Researcher: The target is the DNA-binding response regulator MtrA from Chloroflexota.

Target sequence: MSRLGNGTDRLRVLIIHPNLETGERLVRSAIQAGHAAHYAPDLRGVLALITRAIPDIIVADRGWLERNGRGLFSALRGCSPLPLICPVESVDRDPVWDRLARAVQAFQTWTGGEVMRVGSLVIDHGRKQVIWRGQPVQLPPLQFKILTVLARRAGQVVSHADLVREVWGIEADDPEARELLKVHIRQIRKRLGLDPERGEVLVSVRGFGYMLTSPEEEG

Starting binder: MTPEDAREFRRRIQAMMAEGRSLDEILREVRRFLRRFYGDVFKSEEEVREFARIVVYNILLQALAFGSYPPEVRRHLRRMVERLSR

A model of the two together, with the target as the first chain:
């Protein structure tokens, strides 16, 4: 099964252009190619849009980028993964959207850190950043690593011993591993604001280990 | 492309930036990786050159935003971004 010519996945495209007609034409072009697209004429519009949803790619007027690049990067510091920024100059030529979609994938593979999503939890391993329900959350390095290990196996139980081995690099029997993890798991839940009784996205599987899972995965 | 290939790419480009390599050298290296791993996606040398510029632009912006480099290297990175903007 080939994805060439149709793009790979649907992209979320943010169009930044000071000219409304050009911006709207670019949005229509992206939608016609099968992508989700939104227009912003300025940085305030960008901030409003990225707060709601992080784009995969930003297609932006080159002149605007020259004037506003620092502000844009300041706004993007909380985004994970970082969108690919594609400058454009021509008002009469639509982007080749299939080609850009493949460039996004290549860029994310080459330069971005591993980004993992479990429901509303986003883990950007390359930037050591966690986002929960759209809010950046600070975690100590060990707790971040715990989440990363669990996210790589999302929907599956990671045993206490395996988790300790992957995070600390040591061998521990189950009682030792449980005790070492208990405090860190509690802190992770607290820092994310999860219900300590329910665990929400971070589930204890009694007698076995821990799992990251999304409530939408119940069926 | 394997995860090992991606790590090799990242290490190579990061080293070139830290060494103060020229924009032309960095673009050449990125084009080499594009041809090696995405030759069936980019059908012409023009496309390879275009995408190499886009990729390098983003690498340099991320290096400036998140990287830790000496001041002279940072100035060099900024000049390369400016050249790509023209």
């Amino acid at each position: 099964m080939s994805r060439l010519g149709n793009g790979t996945d649907r992209l979320r495209v943010l169009i930044i252009h000071p000219n409304l007609e050009t911006g709207e034409r670019l949005v229509r072009s992206a939608i016609q190619a099968g992508h989700a697209a939104h227009y912003a004429p300025d940085l305030r519009g960008v901030l409003a849009l990225i707060t709601r949803a992080i784009p995969d790619i930003i297609v932006a007027d080159r002149g605007w980028l020259e004037r506003n690049g620092r502000g844009l990067f300041s706004a993007l510091r909380g985004c994970s993964p970082l969108p690919l920024i594609c400058p454009v100059e021509s008002v009469d030529r639509d982007p080749v959207w299939d080609r850009l979609a493949r460039a996004v994938q290549a860029f994310q593979t080459w330069t971005g850190g591993e980004v993992m999503r479990v429901g509303s939890l986003v883990i950007d391993h390359g930037r050591k950043q966690v986002i929960w329900r759209g809010q950046p959350v600070q975690l100590p390095p060990l707790q971040f690593k715990i989440l990363t290990v669990l996210a790589r196996r999302a929907g599956q139980v990671v045993s206490h011993a395996d988790l300790v081995r992957e995070v600390w690099g040591i061998e521990a029997d189950d009682p030792e591993a449980r005790e070492l993890l208990k405090v860190h798991i509690r802190q992770i839940r607290k820092r994310l604001g999860l219900d300590p009784e329910r665990g929400e996205v971070l589930v204890s599987v009694r007698g076995f280990g821990y799992m990251l899972t999304s409530p939408e995965e119940e069926g | 492309m394997t995860p090992e290939d991606a790590r090799e790419f990242r290490r190579r480009i990061q080293a070139m930036m830290a060494e103060g390599r020229s924009l032309d050298e960095i673009l050449r290296e990125v084009r080499r990786f594009l041809r090696r791993f995405y030759g069936d996606v980019f059908k012409s040398e023009e496309e390879v050159r275009e995408f190499a510029r886009i990729v390098v632009y983003n690498i340099l912006l991320q290096a400036l935003a998140f990287g830790s480099y000496p001041p002279e290297v940072r100035r060099h990175l900024r000049r390369m971004v400016e050249r790509l903007s023209r």

Modeller: Every structure and binding outcome here comes from a computed prediction, not a measurement.

Researcher: How would V41Y change the binder's interaction with the target?

Modeller: It likely wouldn't change predicted binding, so the starting design remains the baseline. Val41, on the binder's second helix, rests against target Arg102. Tyrosine keeps that contact and adds a backbone hydrogen bond to it, with no evident benefit.

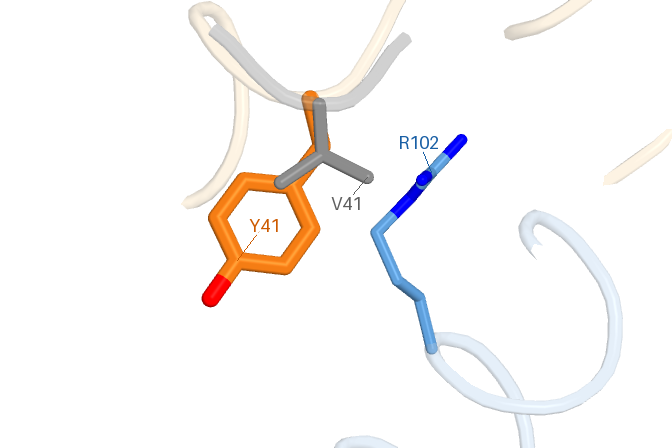
V41Y beside target Arg102, with the old side chain gray, the new one orange and the target's residues blue. Each close-up shows one of several predicted models, with close polar atoms joined by dashes; the description keeps to bonds found in a majority of the models.

Researcher: How does binding shift, if at all, with F66Y?

Modeller: It isn't predicted to shift, and Phe66 stays. This third-helix residue lies against target Arg77 and Leu82. With tyrosine the binder repositions, so the ring meets target Gly78 and hydrogen-bonds to the Cys79 backbone, apparently an even trade.

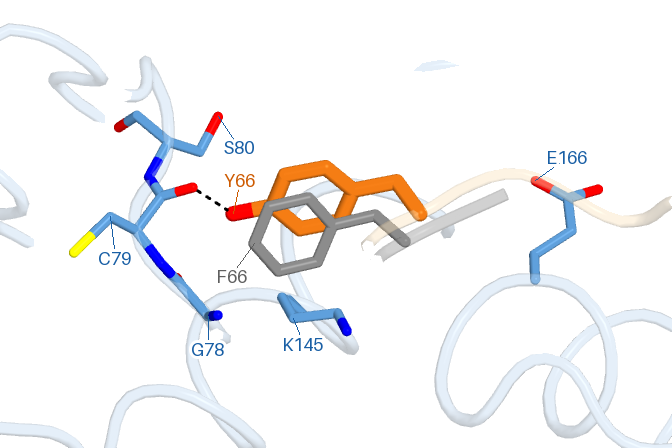
F66Y near target Gly78, Cys79 and Ser80, with the old binder laid onto the new pose.

Researcher: With L61F, is binding tightened or loosened?

Modeller: Seemingly neither, as modelled, so the baseline stands. Leu61, on the binder's third helix, touches target Phe73. The larger phenylalanine also reaches Leu72 and Ile85, but binder Arg78 comes close to target Arg70. Repulsion between them may offset the extra packing.

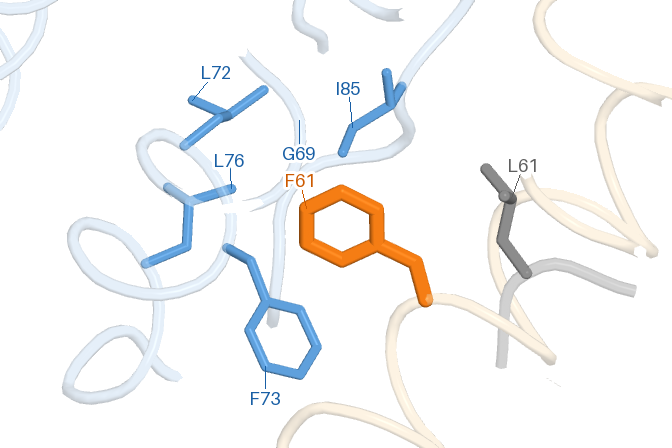
L61F among target Leu72, Phe73, Leu76 and Ile85.

Researcher: Would N58Y make this a worse binder or a better one?

Modeller: Worse, by prediction, and it is dropped. Asn58, midway along the third helix, fits against target Leu84, Ile85 and Phe107 and hydrogen-bonds to the Ile85 backbone. The variant has no reliable pose, so I can only infer that a bulky ring cannot replace a small amide against this strand.

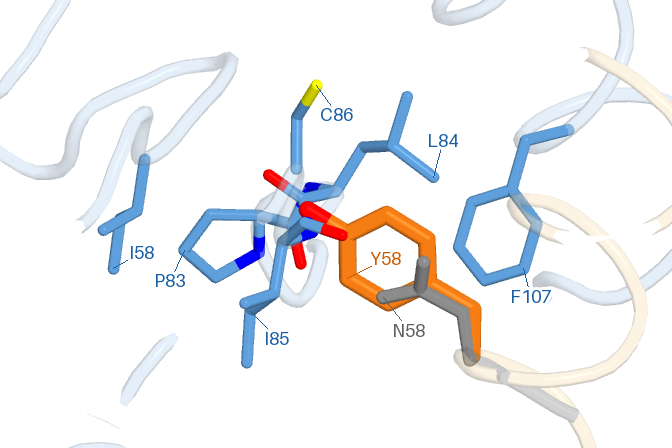
N58Y laid onto the earlier pose, near target Leu84, Ile85 and Phe107.

Researcher: Compare E47G plus N58H with the baseline: which binds more tightly?

Modeller: The baseline is predicted to, so neither mutation is kept. Glycine removes the side chain with which third-helix Glu47 forms a salt bridge to target Arg99, while histidine replaces the amide at the target's strand. The variant can't be placed with confidence, and either mutation could be responsible.

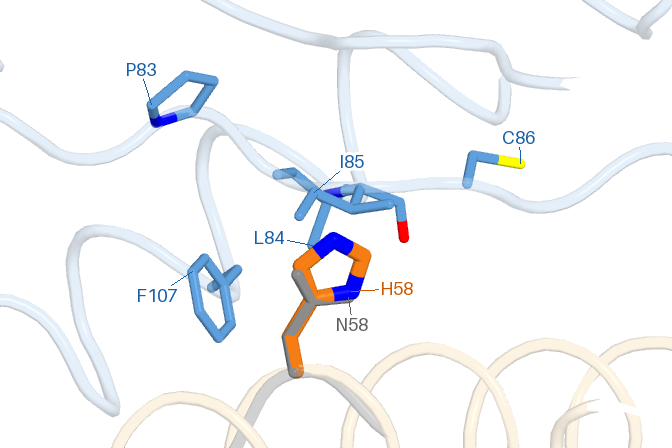
N58H laid onto the earlier pose, near target Leu84, Ile85 and Phe107.

Researcher: Does the Q62Y variant bind more tightly or more loosely than the baseline?

Modeller: Far more tightly in the prediction, and it becomes the baseline. Gln62, on the binder's third helix, touches only target Leu82. Tyrosine nestles among Phe73, Leu76, Leu82, Ile85 and Phe107 and hydrogen-bonds to the Pro83 backbone. It probably suits this hydrophobic pocket because the ring fills it while the hydroxyl finds a polar partner.

Elsewhere, binder Tyr38 gains a hydrogen bond to target Thr109, and target Trp110 picks up binder Ile59 while losing Met1, Leu34 and Tyr38.

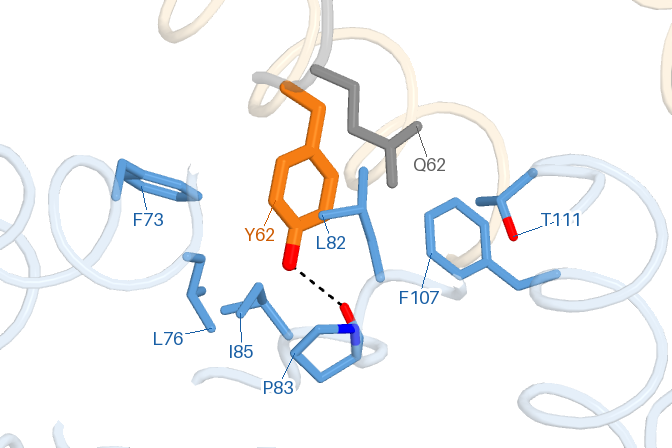
Q62Y among target Phe73, Leu76, Leu82, Pro83, Ile85 and Phe107.

Researcher: How would I59M change the interaction?

Modeller: Predicted binding is about the same, so Ile59 stays. Methionine gives up this third-helix position's contact with target Trp110 and only grazes Phe107. Binder Val30, Phe33 and Val55 now meet the tryptophan, which may compensate.

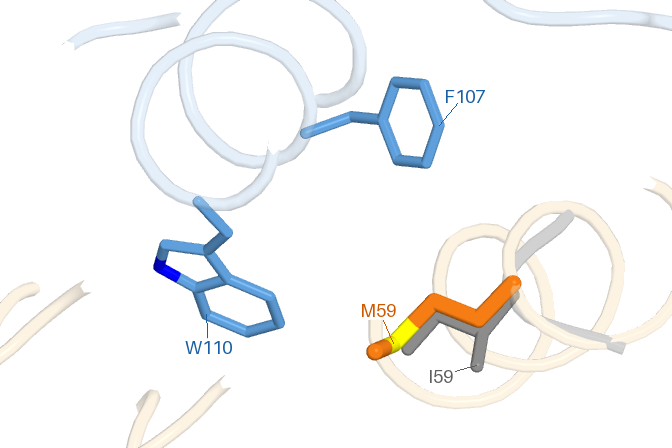
I59M near target Phe107 and Trp110.

Researcher: Does binding shift with F51V and I54L together?

Modeller: Predicted binding shifts upward, and both join Q62Y in the baseline. On the third helix, Phe51 lies against target Arg99 and Arg102, whereas the smaller valine meets Arg99 and Ala103. Leucine at 54 keeps isoleucine's contact with target Leu84 and adds Cys86. Binder Phe42 also settles against target Arg102. The pair may seat the helix more snugly, but this step doesn't separate their contributions.

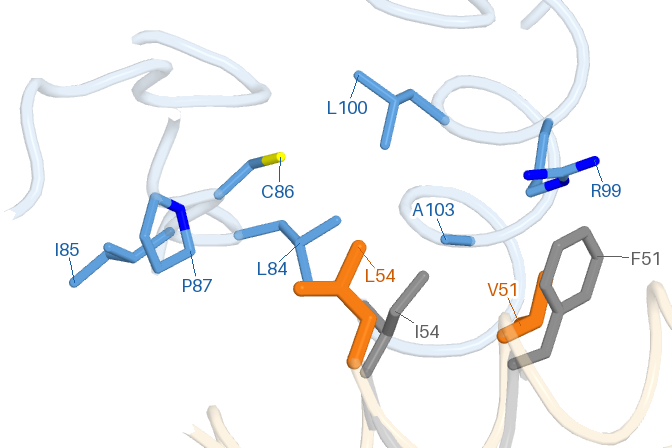
F51V and I54L near target Leu84, Cys86, Arg99 and Ala103.

Researcher: With R10L and L61F, is binding tightened or loosened?

Modeller: Loosened, by the look of the prediction, so both are dropped. Arg10, on the binder's first helix, leans on target Trp110 and hydrogen-bonds to the backbone of Thr109 and Trp110. Leucine's side chain cannot make those bonds and touches target Glu114 instead. Binder Phe61 keeps target Phe73 and adds Ile85, while binder Tyr62 loses Phe73. Since L61F alone is neutral on the starting design, I suspect R10L, though the neighbouring rings at 61 and 62 might also compete.

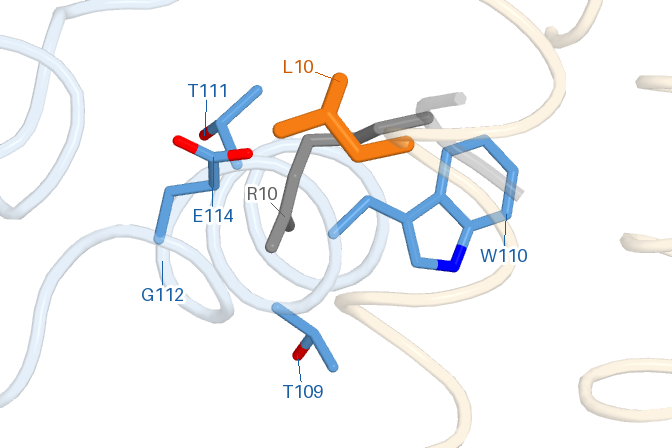
R10L near target Thr109, Trp110 and Glu114.

Researcher: Would F66Y make the present baseline worse or better?

Modeller: Neither, as computed, and it isn't kept. Binder Phe66 now touches target Phe73, Leu76, Arg77 and Leu82. Tyrosine loses Leu76 but hydrogen-bonds to the backbone of Phe73 and Arg77. Those bonds may only repay the cost of taking a hydroxyl out of water.

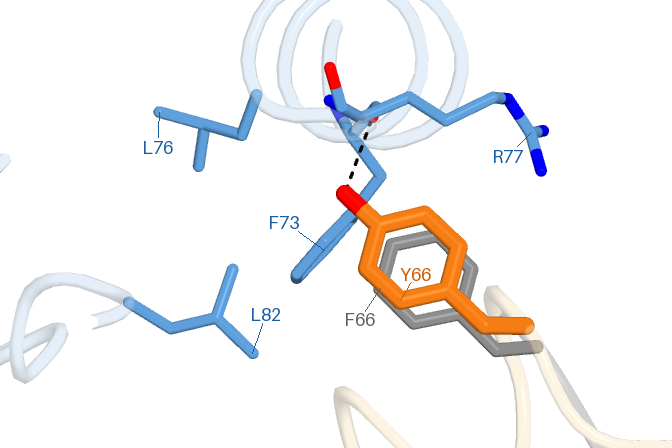
F66Y among target Phe73, Leu76, Arg77 and Leu82.

Researcher: Which binds more tightly, the baseline or a variant with F33L and Y57F?

Modeller: Neither; their predictions look equivalent, so the baseline holds. Leucine at 33, on the second helix, loses phenylalanine's contact with target Thr109. At 57, on the third, either ring rests on target Pro87, suggesting that the hydroxyl is dispensable.

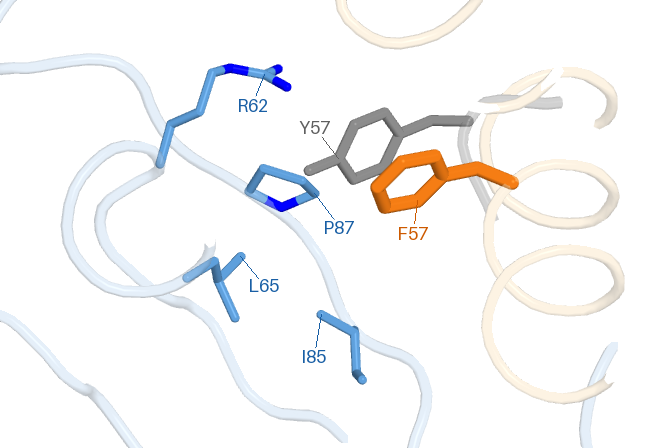
Y57F near target Arg62, Leu65, Ile85 and Pro87.

Researcher: Does a variant with I59W and Y62M bind more tightly or more loosely?

Modeller: Far more loosely, the prediction says, and it is set aside. Tryptophan at 59 touches target Trp110, as isoleucine does. Methionine at 62 keeps target Leu82 and Phe107 and adds Thr111, but loses Phe73, Leu76, Ile85 and the bond to Pro83. A poorly filled pocket is a plausible cause. However, binder Arg10 also loses its bond to target Thr109, and I59W may share the blame.

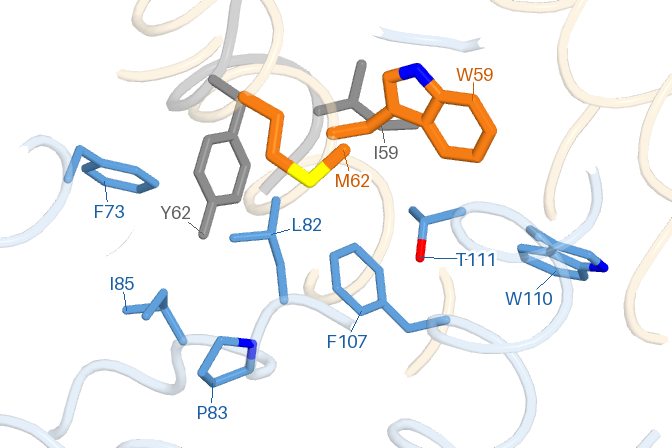
I59W and Y62M near target Phe73, Leu82, Phe107 and Trp110.

Researcher: How would V41E change the interaction?

Modeller: No real change in binding is expected, so Val41 stays. Valine rests against target Arg102, while glutamate only brushes Arg102 and Gln105. An opposite charge nearby doesn't guarantee a salt bridge.

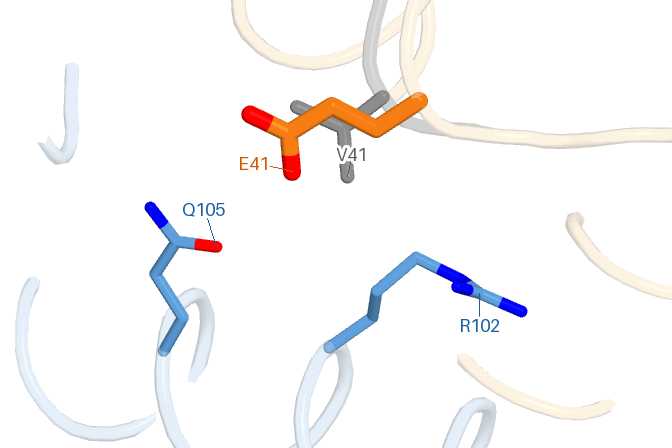
V41E beside target Arg102 and Gln105.

Researcher: How does binding shift, if at all, with A15S and E47D?

Modeller: It doesn't shift in the prediction, and neither is carried forward. Position 15, on the first helix, makes no lasting target contact either way. Binder Glu47 now touches target Arg99 and forms a salt bridge with Arg102. Aspartate bridges to both, but binder Glu50 loses its bridge to Arg99, so the charges seem merely to swap partners.

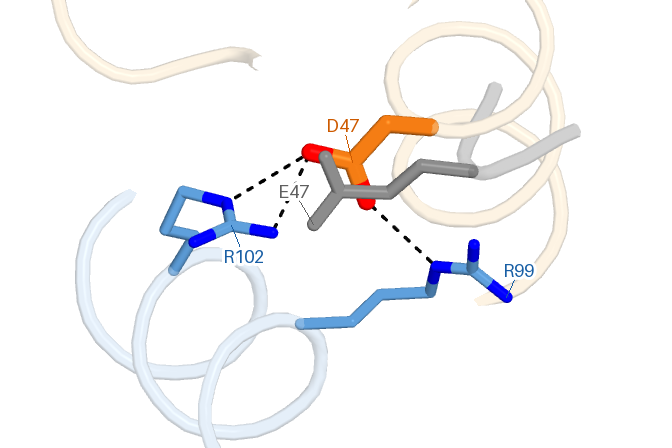
E47D beside target Arg99 and Arg102.

Researcher: Do E47P and N58L tighten binding or loosen it?

Modeller: They are predicted to loosen it greatly, and both are dropped. Proline removes the charge with which binder Glu47 pairs with target Arg102, and it constrains the backbone. Leucine is close to asparagine in size, but its side chain cannot hydrogen-bond to target Ile85. With no trustworthy pose, either explanation remains an inference.

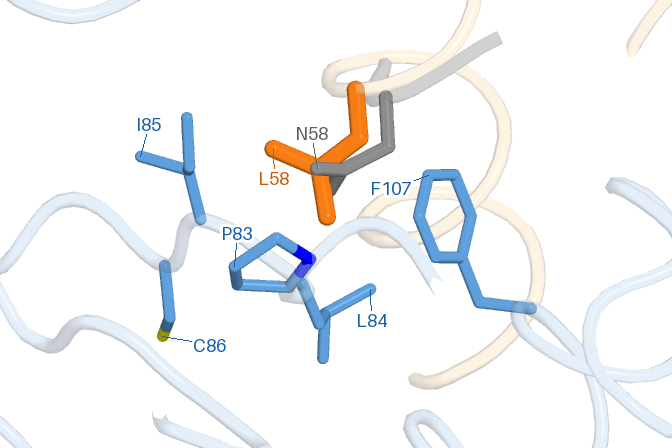
N58L laid onto the earlier pose, near target Leu84, Ile85 and Phe107.

Researcher: Would L34S with E50D make the binder worse or better?

Modeller: Neither, as modelled, so the baseline is unchanged. Second-helix Leu34 hardly reaches target Ala106, and serine there touches Trp110. On the third helix, Asp50 preserves glutamate's salt bridge to target Arg99. Other contacts around target Trp110 rearrange without evident net effect. This suggests that the interface needs no large hydrophobic side chain at binder position 34.

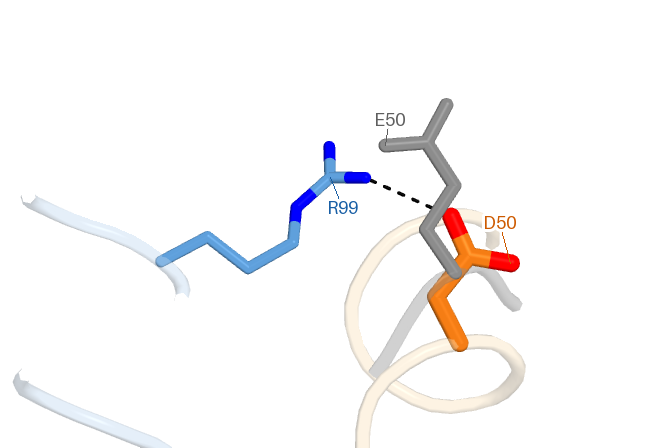
E50D beside target Arg99.

Researcher: Compare E50D alone with the baseline: which binds more tightly?

Modeller: Neither; they are predicted to be equivalent, and Glu50 stays. The shorter aspartate loses its packing against target Arg99 but keeps the salt bridge, and binder Met17 gains a contact with target Trp110. Either acid appears to serve.

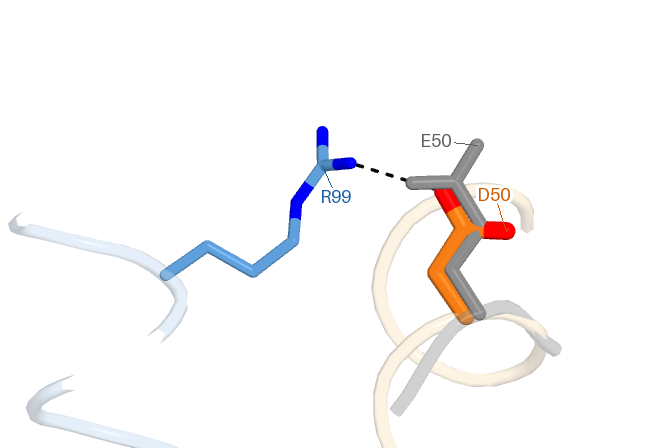
E50D beside target Arg99.

Researcher: Which design is best overall?

Modeller: The one carrying F51V, I54L and Q62Y, which is predicted to bind far better than the start, with a confidently modelled interface.

Its sequence: MTPEDAREFRRRIQAMMAEGRSLDEILREVRRFLRRFYGDVFKSEEEVREVARLVVYNILLYALAFGSYPPEVRRHLRRMVERLSR

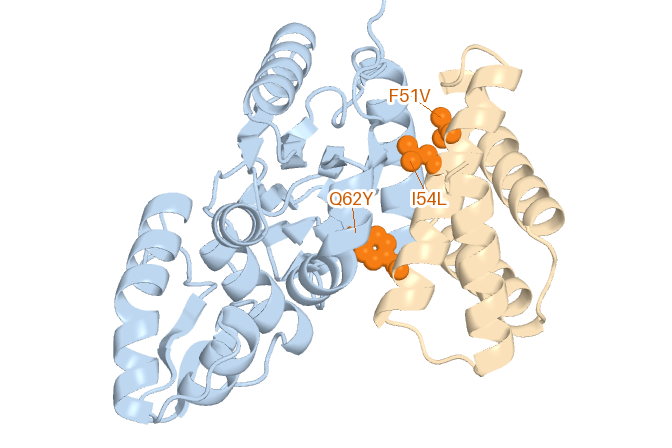
The final complex, with the target pale blue, the binder pale orange, and the F51V, I54L and Q62Y side chains as orange spheres.

Researcher: What does this target want from a binder?

Modeller: The predictions favor an interface carried by the binder's third helix. Tyr62 fills the target pocket around Phe73, Ile85 and Phe107 and bonds to the Pro83 backbone, while binder Asn58 offers a small amide to the Ile85 backbone. They also favor binder Val51 and Leu54 as an aliphatic pair, and probably Arg10 as a hydrogen-bond donor to target Thr109 and Trp110. Either acid is tolerated at binder 47 and 50, facing target Arg99 and Arg102, as is phenylalanine or tyrosine at 57 and 66.

They argue against replacing binder Asn58, Tyr62 or Arg10, although much of that evidence comes from paired mutations, and show no gain from extra bulk at 41 or 61.